# Mutating an antibody Fv against a CsbD-like protein

The target was the CsbD-like domain-containing protein from Thiotrichaceae: MDTNYLSANWHQVKGKVREQFGKLTDDDLLEIGGKVEVLVGKLQERYDLSLEEAEAAVTGLKIDAEGMKLETNL

The starting Fv, numbered sequentially along each chain, was: VH: QVQLVQSGAEVKKPGASVKVSCKASGYKFTTHYMNWVRQAPGQGLEWMGEINPKNGDAYYDEKFQGRVTMTRDTSISTAYMELSRLRSDDTAVYYCARDSSGDFLSFDYWGQGTTVTVSS VL: DIQMTQSPSFLSASVGDRVTITCRASQSIRKDLAWYQQKPEKAPKRLIYKADTLDSGVPSRFSGSGSGTEFTLTISSLQPEDFATYYCQQGRGNTITFGQGTKLEIK

Co-folded model of the target and the binder:
């Protein structure tokens, strides 16, 4: 997923990010606020991931043709 | 014991502005988005927008873009909605509503509502 | 925006009746739908979220079903305290939208 897409569409996708990454807290979502670097850092922390692994999880996010479903390999 | 307590009723003239407050208690104010929803007399519910109380970012429904401003003061756990250039069809009850824990898809707690009447 | 259309707009029924209210979305919202009850002079109260999950404290006579574009709220045995207006609400789109409401009156 393009980093600009996440920030530009955060309102739309934030609930699905929370749902897809169940270890993220509600507080984490408010801190992330659409900033991809903060999301990556939170994924590293919550999932005990390397930087490369967390970045791959974020870039693997997709929105399907009928709505805003994020898909990831986590 | 989550509570959202709103400011009192307002009577305004066309062209004025109104600022409604919503004080939150019973949870950490910065962990949930705050939303504003209004309801004209005898009508349905209309979402106006949301604010991230942790960073202050707001997102507005297009119908209100340019007239609405949502802010907050984290030191007193209070969200604000200001609507400018009021007209008679802005007469409504204005609610604050908290995003649902865990999914942000619906509203689990609502304020009691603030009646705003716009008349000449 | 995702348009939400409720039917019927008005419903009159007797205590003990089974009542069904329908909500249709203009495009798929999967299960991202909630139902609210609103009594006169009160804020809405959420009954159901995620299309079919009851909120805590909501009587079991209330149920929700549906996915995609068509959803129903059912009251299996209507009680006098169920006199209210009911709204559906989608949470999937860029904006939050509500159905226009169904006013339920007890005969």
């Amino acid at each position: 997923m393009d980093t600009n897409y996440l920030s530009a569409n955060w309102h739309q996708v934030k609930g699905k990010v929370r749902e897809q990454f169940g270890k993220l807290t509600d507080d984490d979502l408010l801190e992330i606020g659409g900033k991809v670097e903060v999301l990556v850092g939170k994924l590293q922390e919550r999932y005990d991931l390397s930087l490369e692994e967390a970045e791959a999880a974020v870039t693997g996010l997709k929105i399907d043709a009928e709505g805003m479903k994020l898909e990831t390999n986590l | 014991q989550v509570q959202l307590v709103q400011s009192g009723a307002e009577v305004k003239k066309p062209g004025a502005s109104v600022k409604v407050s919503c004080k939150a208690s019973g949870y950490k104010f910065t962990t949930h988005y705050m939303n504003w929803v209004r309801q004209a007399p005898g009508q349905g519910l209309e979402w106006m927008g949301e604010i991230n109380p942790k960073n202050g970012d707001a997102y507005y429904d297009e119908k209100f873009q340019g007239r609405v401003t949502m802010t907050r003061d984290t030191s007193i756990s209070t969200a604000y909605m200001e609507l400018s250039r009021l007209r008679s069809d802005d007469t409504a009850v204005y609610y604050c509503a908290r995003d649902s824990s865990g999914d942000f898809l619906s509203f689990d707690y609502w304020g009691q509502g603030t009646t705003v009447t716009v008349s000449s | 925006d995702i348009q939400m259309t409720q039917s019927p707009s008005f419903l009159s029924a007797s205590v003990g009746d089974r009542v069904t209210i329908t909500c249709r979305a203009s495009q798929s919202i999967r299960k991202d739908l909630a139902w609210y009850q609103q009594k006169p002079e009160k804020a809405p109260k959420r009954l159901i979220y995620k299309a079919d999950t009851l909120d805590s404290g909501v009587p079991s006579r209330f149920s929700g079903s549906g996915s995609g574009t068509e959803f129903t709220l059912t009251i299996s045995s209507l009680q006098p305290e169920d006199f209210a207006t009911y709204y559906c609400q989608q949470g999937r789109g860029n904006t939050i939208t509500f159905g226009q409401g169904t006013k339920l009156e007890i005969k």

All structures and binding outcomes described here were predicted by computation, and none was measured.

## CDR-H2 and its neighbouring loops

The first variant, VH N55L + VL N94T, was predicted to bind more tightly than the starting design. In CDR-H2, VH N55 had grazed target L30 and G33, and the leucine extended that light contact to target E31 and K35. In CDR-L3, VL T94 kept the hydrogen bond to target H11, which came from the backbone and so did not require asparagine. These small differences did not clearly explain the gain. Both mutations were kept, and this variant became the reference, the best design so far on which further mutations were made.

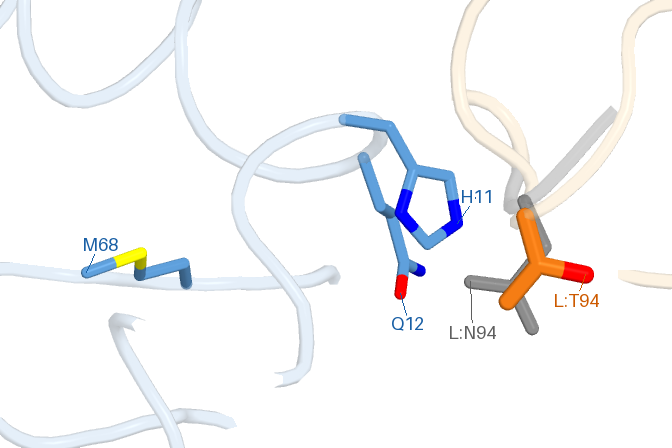
VL N94T is shown near target H11, Q12 and M68, with the old side chain in gray, the new one in orange and target residues in blue. In every panel, a dashed line is a polar contact in that particular model; the description keeps to bonds found in a majority of the models.

VH K28R+E50D gave a predicted loss and was dropped. In CDR-H1, VH R28 gave up the lysine's faint contact with target D27. In CDR-H2, VH E50 had formed a salt bridge with target K14, whereas the shorter aspartate hydrogen-bonded to target H11 and VH D99 took over the bridge. The backbone bonds from VH G102 to target D26 and from VL T94 to target H11 disappeared, as did a salt bridge between VL R30 and target E66. Even mutations that preserve charge can rearrange an interface, perhaps because reach matters too.

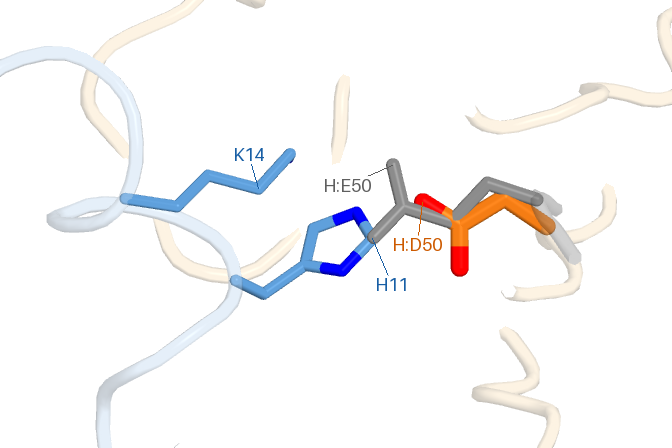
VH E50D is shown with target H11 and K14.

With VH L55G+G102N, the Fv was expected to be a much weaker binder, so the reference stood. The variant could not be placed reliably on the target, leaving its contacts unknown. In the reference, VH L55 lay lightly against the target, and VH G102 in CDR-H3 bonded to target D26 through its backbone. Glycine allows backbone shapes that other residues resist, so adding one to CDR-H2 and removing one from CDR-H3 may have disturbed either loop.

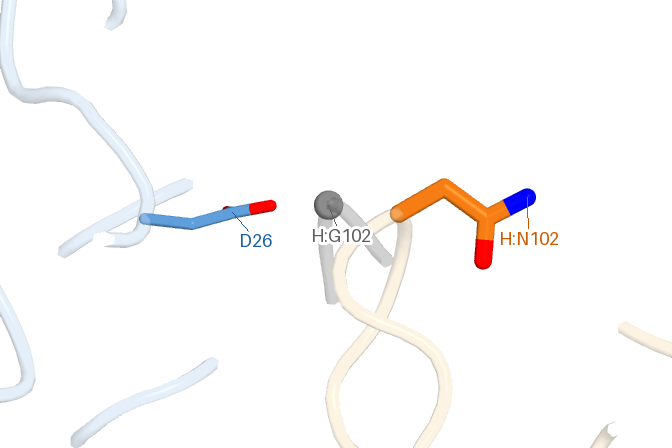
VH G102N is shown beside target D26, with the variant laid onto the reference pose.

VH T31S+P53V brought a predicted gain. In CDR-H1, VH T31 had rested against target D27, and the smaller serine made a hydrogen bond to it, a natural pairing of hydroxyl and carboxylate. VH V53 in CDR-H2 only brushed target L30, as the proline had. Elsewhere, VH K28 gained a salt bridge to target D27, VH L55 settled against target L30, and VH F104 reached target R18. Either the new bond or a loop freed from proline could have improved the fit. Both mutations entered the reference.

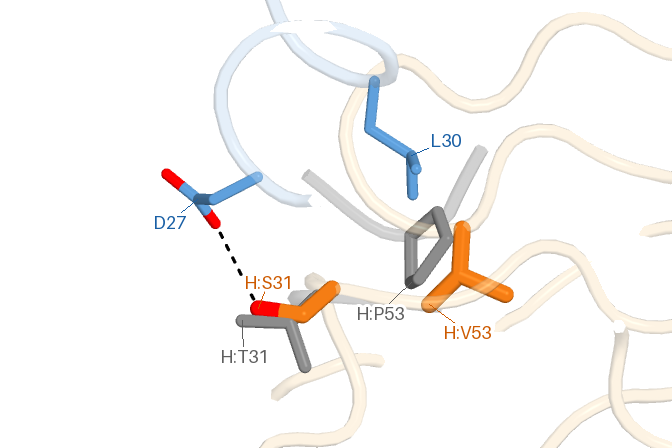
VH T31S+P53V is shown with target D27 and L30.

## CDR-H3 and the surface around target K14 and D26

The variant VH N52R+S101K was predicted to bind far more weakly and was discarded. No dependable model of its complex emerged. VH N52 in CDR-H2 had lain against target L30 and hydrogen-bonded to its backbone, while VH S101 in CDR-H3 had just reached target D26. Positive charges might seem suited to this acidic neighbourhood, but arginine may have been too long to replace a compact amide bonded to the target's main chain.

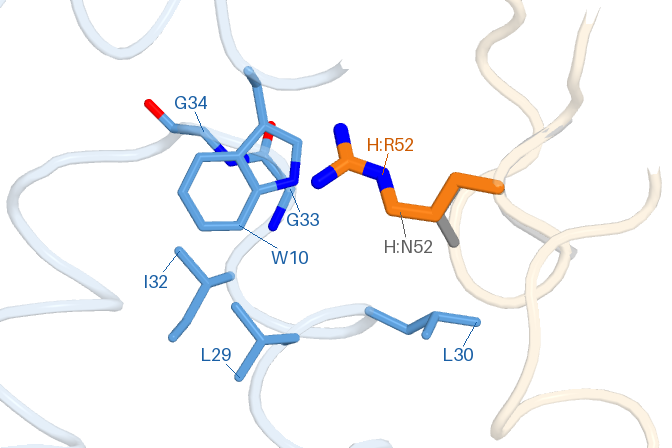
VH N52R is laid onto the reference pose near target W10, L29, L30 and G33.

A predicted loss followed from VH D99Y+G102R, both in CDR-H3, and neither was kept. The tyrosine made fuller contact with target K14 than the aspartate had. The arginine, however, found no lasting partner, and the glycine's backbone bond to target D26 was gone. VH S101 bonded to target D26 instead and VL D32 paired with target K16, but VH S31 lost its bond to target D27 and VH F104 left target L30. The new contacts apparently did not make up for those displaced.

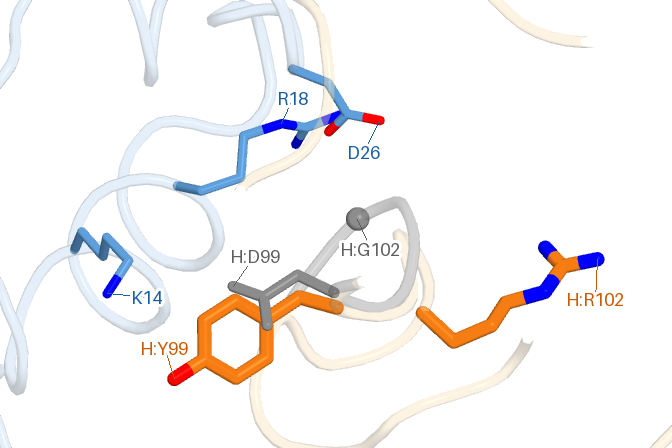
VH D99Y+G102R is shown with target K14, R18 and D26.

VH E50Q+L55K, both in CDR-H2, produced a large predicted loss and was set aside. Its binding position was too uncertain to interpret. Glutamine lacks the charge that VH E50 used to pair with target K14, and lysine put a charge where VH L55 had made a nonpolar contact with target L30. Both mutations also made the loop more positive near target K14 and K35, which may have been unfavorable.

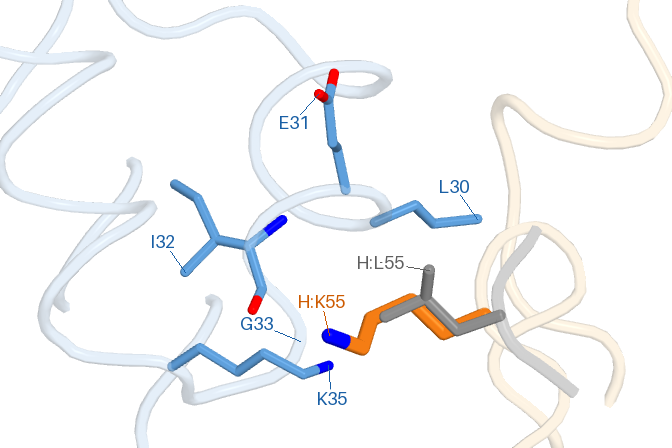
VH L55K is laid onto the reference pose beside target L30, E31, G33 and K35.

VH H32Y+G102W was expected to be a far weaker binder, leaving the reference unchanged. In CDR-H1, the tyrosine stayed at the margin, like the histidine before it. VH W102 spread across target K14, R18, L29 and L30 and hydrogen-bonded to target G15 and D26. However, VH F104 lost contact with target K14 and R18, VH Y59 lost its bond to target H11, and VH D103 came close to the like-charged target E19. The tryptophan seemed to compete for a surface that the phenylalanine already covered, so its many contacts may have come at its neighbours' expense.

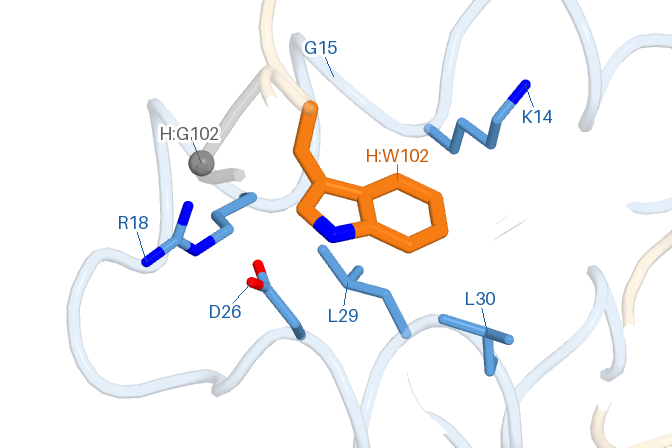
VH G102W is shown among target K14, G15, R18, D26, L29 and L30, with the old binder laid onto the new pose.

## The aromatic residues and the rim around them

For VH Y33K + VL R30Y, the prediction was much weaker binding, and the pair was rejected. The complex could not be modelled with confidence. VH Y33 in CDR-H1 had hydrogen-bonded to target W10 and laid its ring against target K14 and L30, while VL R30 in CDR-L1 had only skimmed target D64. Exchanging that ring for a positive charge beside target K14 was the likelier cause, although the mutations were not tested separately.

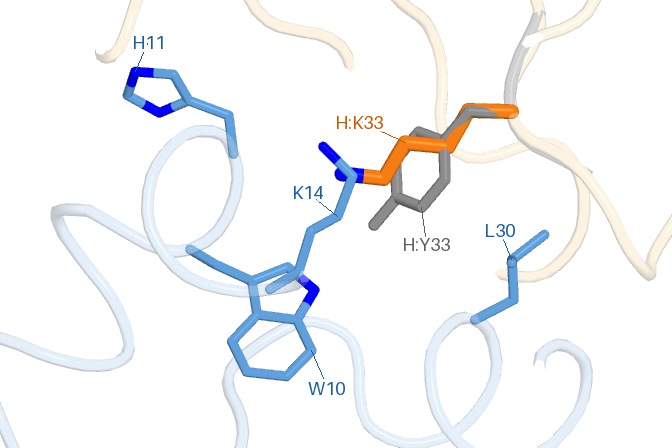
VH Y33K is laid onto the reference pose with target W10, H11, K14 and L30.

VH T30S+Y59S led to a large predicted loss and was not carried forward. VH position 30 in CDR-H1 stayed in faint contact with target D27 and L30. In CDR-H2, VH Y59 had both leaned on target H11 and hydrogen-bonded to it, and serine did neither. VH E50 picked up contacts with that histidine, while VH F104 lost target R18 and D26. Serine retains a hydroxyl, but probably could not deliver it to the target without the length of the ring.

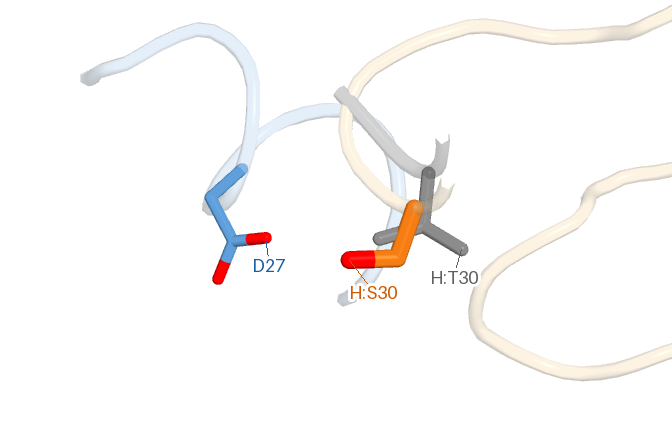
VH T30S is shown next to target D27.

The double tryptophan variant VH L55W+F104W was predicted to bind far more weakly and was abandoned. It had no trustworthy bound arrangement. In the reference, VH F104 in CDR-H3 fitted among target K14, G15, R18, D26, L29 and L30, and VH L55 also touched target L30. Enlarging both side chains may have overcrowded a surface that was already closely covered.

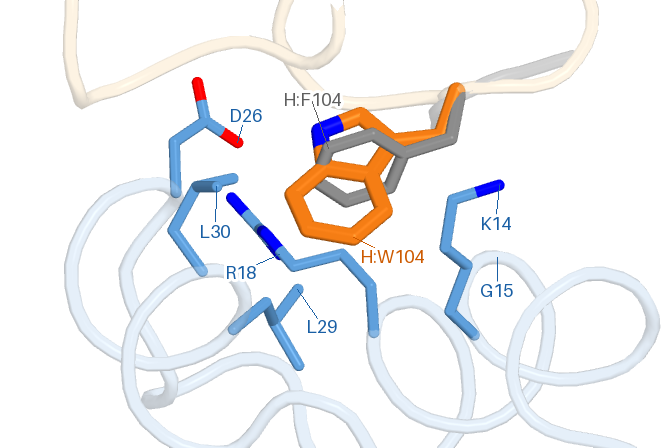
VH F104W is shown with target K14, G15, R18, D26, L29 and L30.

VH L55Q + VL R92Q left predicted binding about the same, so the reference was retained. VH Q55 traded the leucine's contact with target L30 for hydrogen bonds to target K35 and the backbone of target E31. In CDR-L3, VL Q92 removed a positive charge that had pressed against target K16 and kept only light contacts, while VL D32 gained a salt bridge to that lysine. Each exchange may have been neutral, or the two may have cancelled.

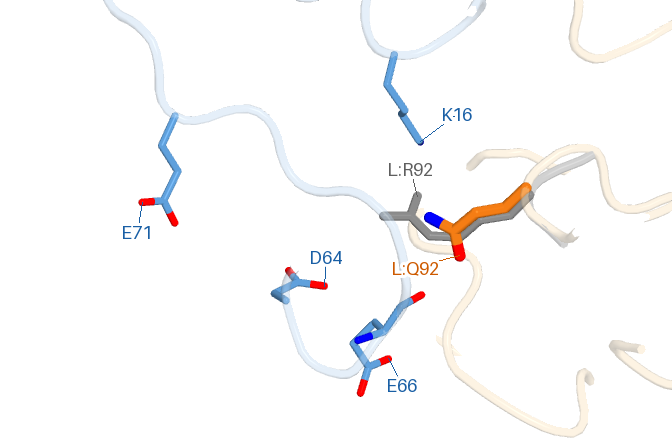
VL R92Q is shown near target K16, D64, E66 and E71.

A much weaker binder was expected from VH S31R + VL G93F, and neither mutation was adopted. Where this variant sat on the target remained unresolved. VH S31 had hydrogen-bonded to target D27, and VL G93 in CDR-L3 had lain just within reach of target Q12. Arginine can pair with aspartate in principle, but one or both of these small residues may have occupied a space too tight for a bulky replacement.

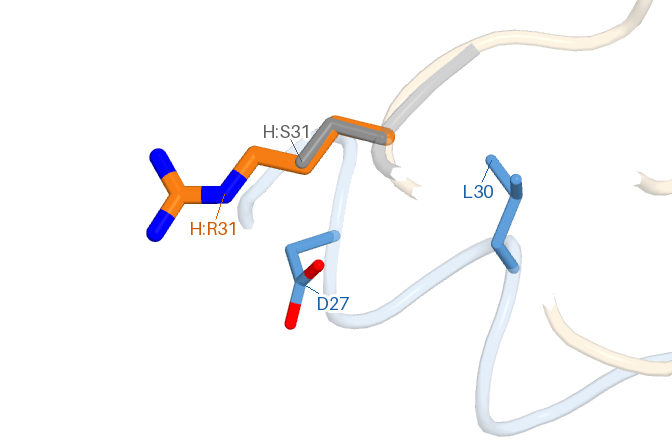
VH S31R is laid onto the reference pose beside target D27 and L30.

VH Y33V+L55I also gave a large predicted loss and was dropped. Valine kept the contact with target L30 but lost the tyrosine's bond to target W10 and its contact with target K14. Isoleucine sat more loosely against target L30 than leucine had, and the hydrogen bonds from VH S31 and VH Y59 vanished as well. Together with the earlier lysine variant, this suggested that VH position 33 needed the tyrosine's ring or hydroxyl.

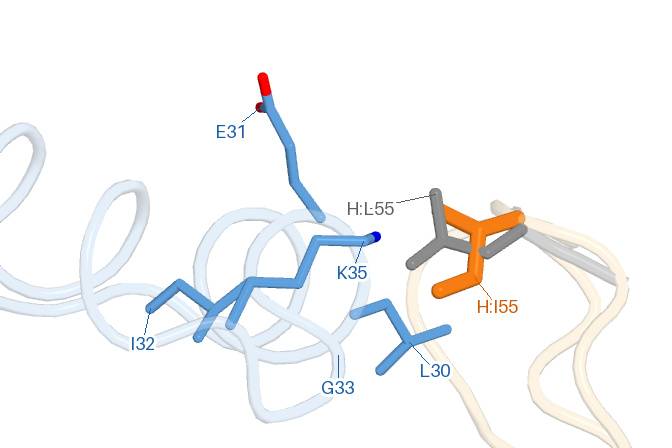
VH L55I is shown with target L30, E31, G33 and K35.

## CDR-H3 and the VL loops

VH S101K+F104M, both in CDR-H3, was predicted to bind much more weakly, and the reference stayed in place. The lysine lay more fully against target D26 than the serine had, but formed no salt bridge. Methionine retained only target K14 and L29 from the phenylalanine's broad footprint. Further away, VH K54 lost its salt bridge to target D27 and VH Y59 its bond to target H11. This variant alone could not show which mutation was responsible.

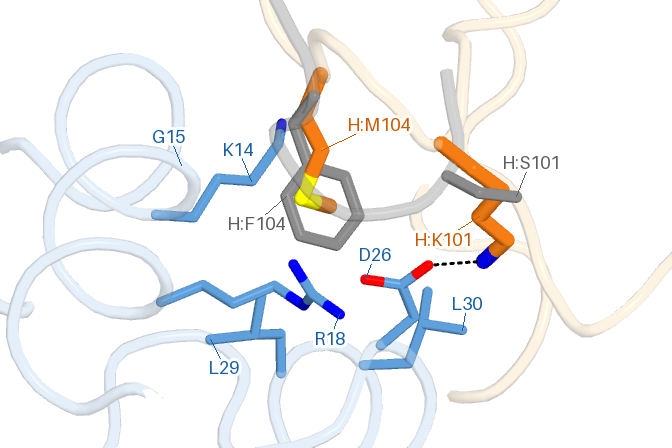
VH S101K+F104M is shown with target K14, R18, D26, L29 and L30.

VL R30S+I96W was expected to be a stronger binder and became the new reference. In CDR-L3, VL I96 had made no consistent contact, whereas tryptophan reached target H11 and Q12. In CDR-L1, serine gave up the arginine's slight contact with target D64. VL D32 gained a salt bridge to target K16, and VL R92 eased off that lysine and bonded to the backbone of target M68, although VH L55 loosened from target L30. A large ring filling unused space was a plausible explanation, but removing a positive charge from CDR-L1 may also have helped.

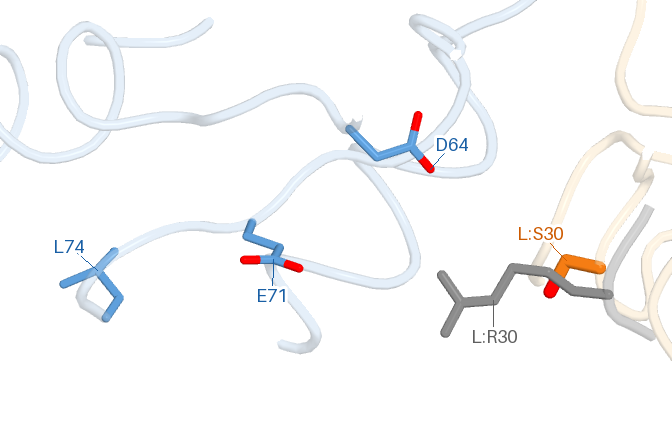
VL R30S is shown near target D64, E71 and L74.

Predicted binding was essentially unchanged by VH F104M + VL R92S, which was not kept. Methionine held target K14, R18 and L29 but released target D26 and L30, while VH L105 gained contact with target G15. VL S92 lost the arginine's salt bridge to target D64 and bond to target M68, but also removed its like charge near target K16, possibly an even trade. Methionine could thus be accommodated at VH position 104, hinting that its earlier predicted loss involved VH S101K or the different VL background.

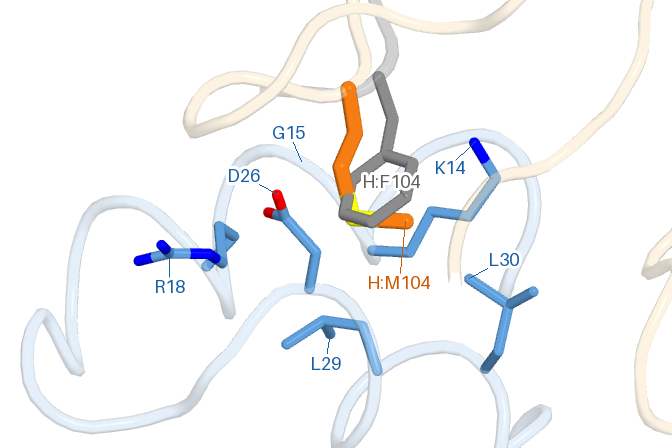
VH F104M is shown among target K14, G15, R18, D26, L29 and L30.

VH K54R+F104M was expected to bind about as well as the reference, which it did not replace. In CDR-H2, arginine preserved the lysine's contacts with target L30 and E31 but not its salt bridge to target D27. Methionine again lay against target K14, R18 and L29, and added a backbone hydrogen bond to target K14. VL R92 lost its bonds to target D64 and M68, suggesting that these outer polar contacts were dispensable or offset.

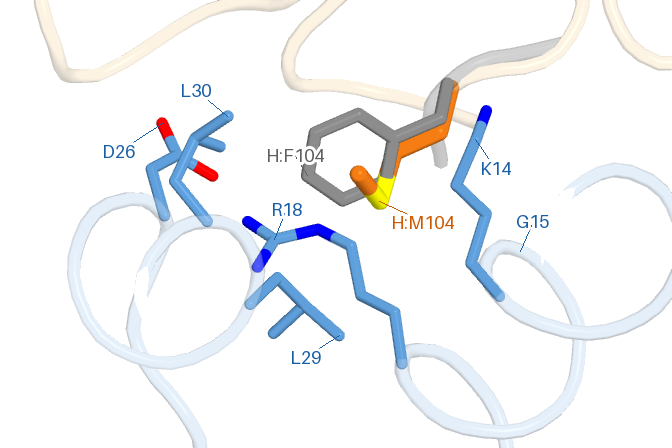
VH F104M is shown in this variant with target K14, R18, D26 and L29.

## The whole interface

The best design carried VH T31S+P53V+N55L and VL R30S+N94T+I96W. It was predicted to bind far more tightly than the starting Fv, with moderate confidence in its modelled interface.

Its sequence was: VH: QVQLVQSGAEVKKPGASVKVSCKASGYKFTSHYMNWVRQAPGQGLEWMGEINVKLGDAYYDEKFQGRVTMTRDTSISTAYMELSRLRSDDTAVYYCARDSSGDFLSFDYWGQGTTVTVSS VL: DIQMTQSPSFLSASVGDRVTITCRASQSISKDLAWYQQKPEKAPKRLIYKADTLDSGVPSRFSGSGSGTEFTLTISSLQPEDFATYYCQQGRGTTWTFGQGTKLEIK

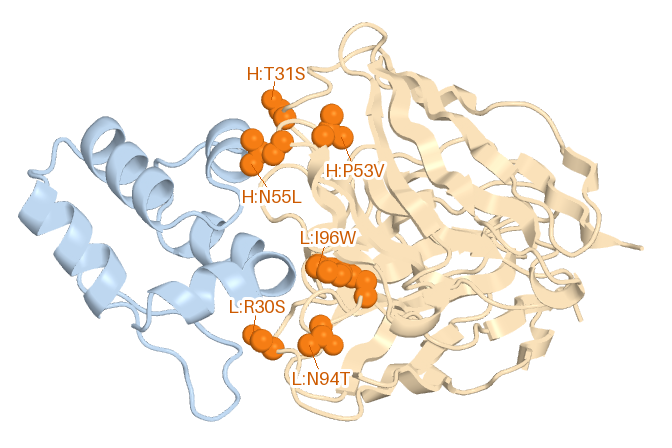
The final complex is shown with the target in pale blue, the binder in pale orange and the side chains that differ from the start as orange spheres.

The predictions favored an aromatic core: tyrosine at VH 33 against target W10, K14 and L30, tyrosine at VH 59 and tryptophan at VL 96 against target H11, and phenylalanine at VH 104 against target K14, R18 and L29, with methionine tolerated there in the final background. Around that core, they favored complementary charges, with VH E50 and VL D32 facing target K14 and K16, VH K28 and K54 facing target D27, and VL K50 facing target E19. Compact residues suited the close hydrogen bonds made by VH S31, N52 and G102, whereas VH 54 and VL 92 allowed some variation, and VH 55 accepted leucine or glutamine.

Because mutations came in pairs, these preferences remained inferences. The predictions argued against replacing the VH tyrosines at 33 and 59, shortening or neutralizing VH E50, giving VH G102 a side chain, or putting long basic residues at VH 31, 52 or 101 merely because target acids lay nearby. Added bulk fared best where it reached the target without displacing the core contacts.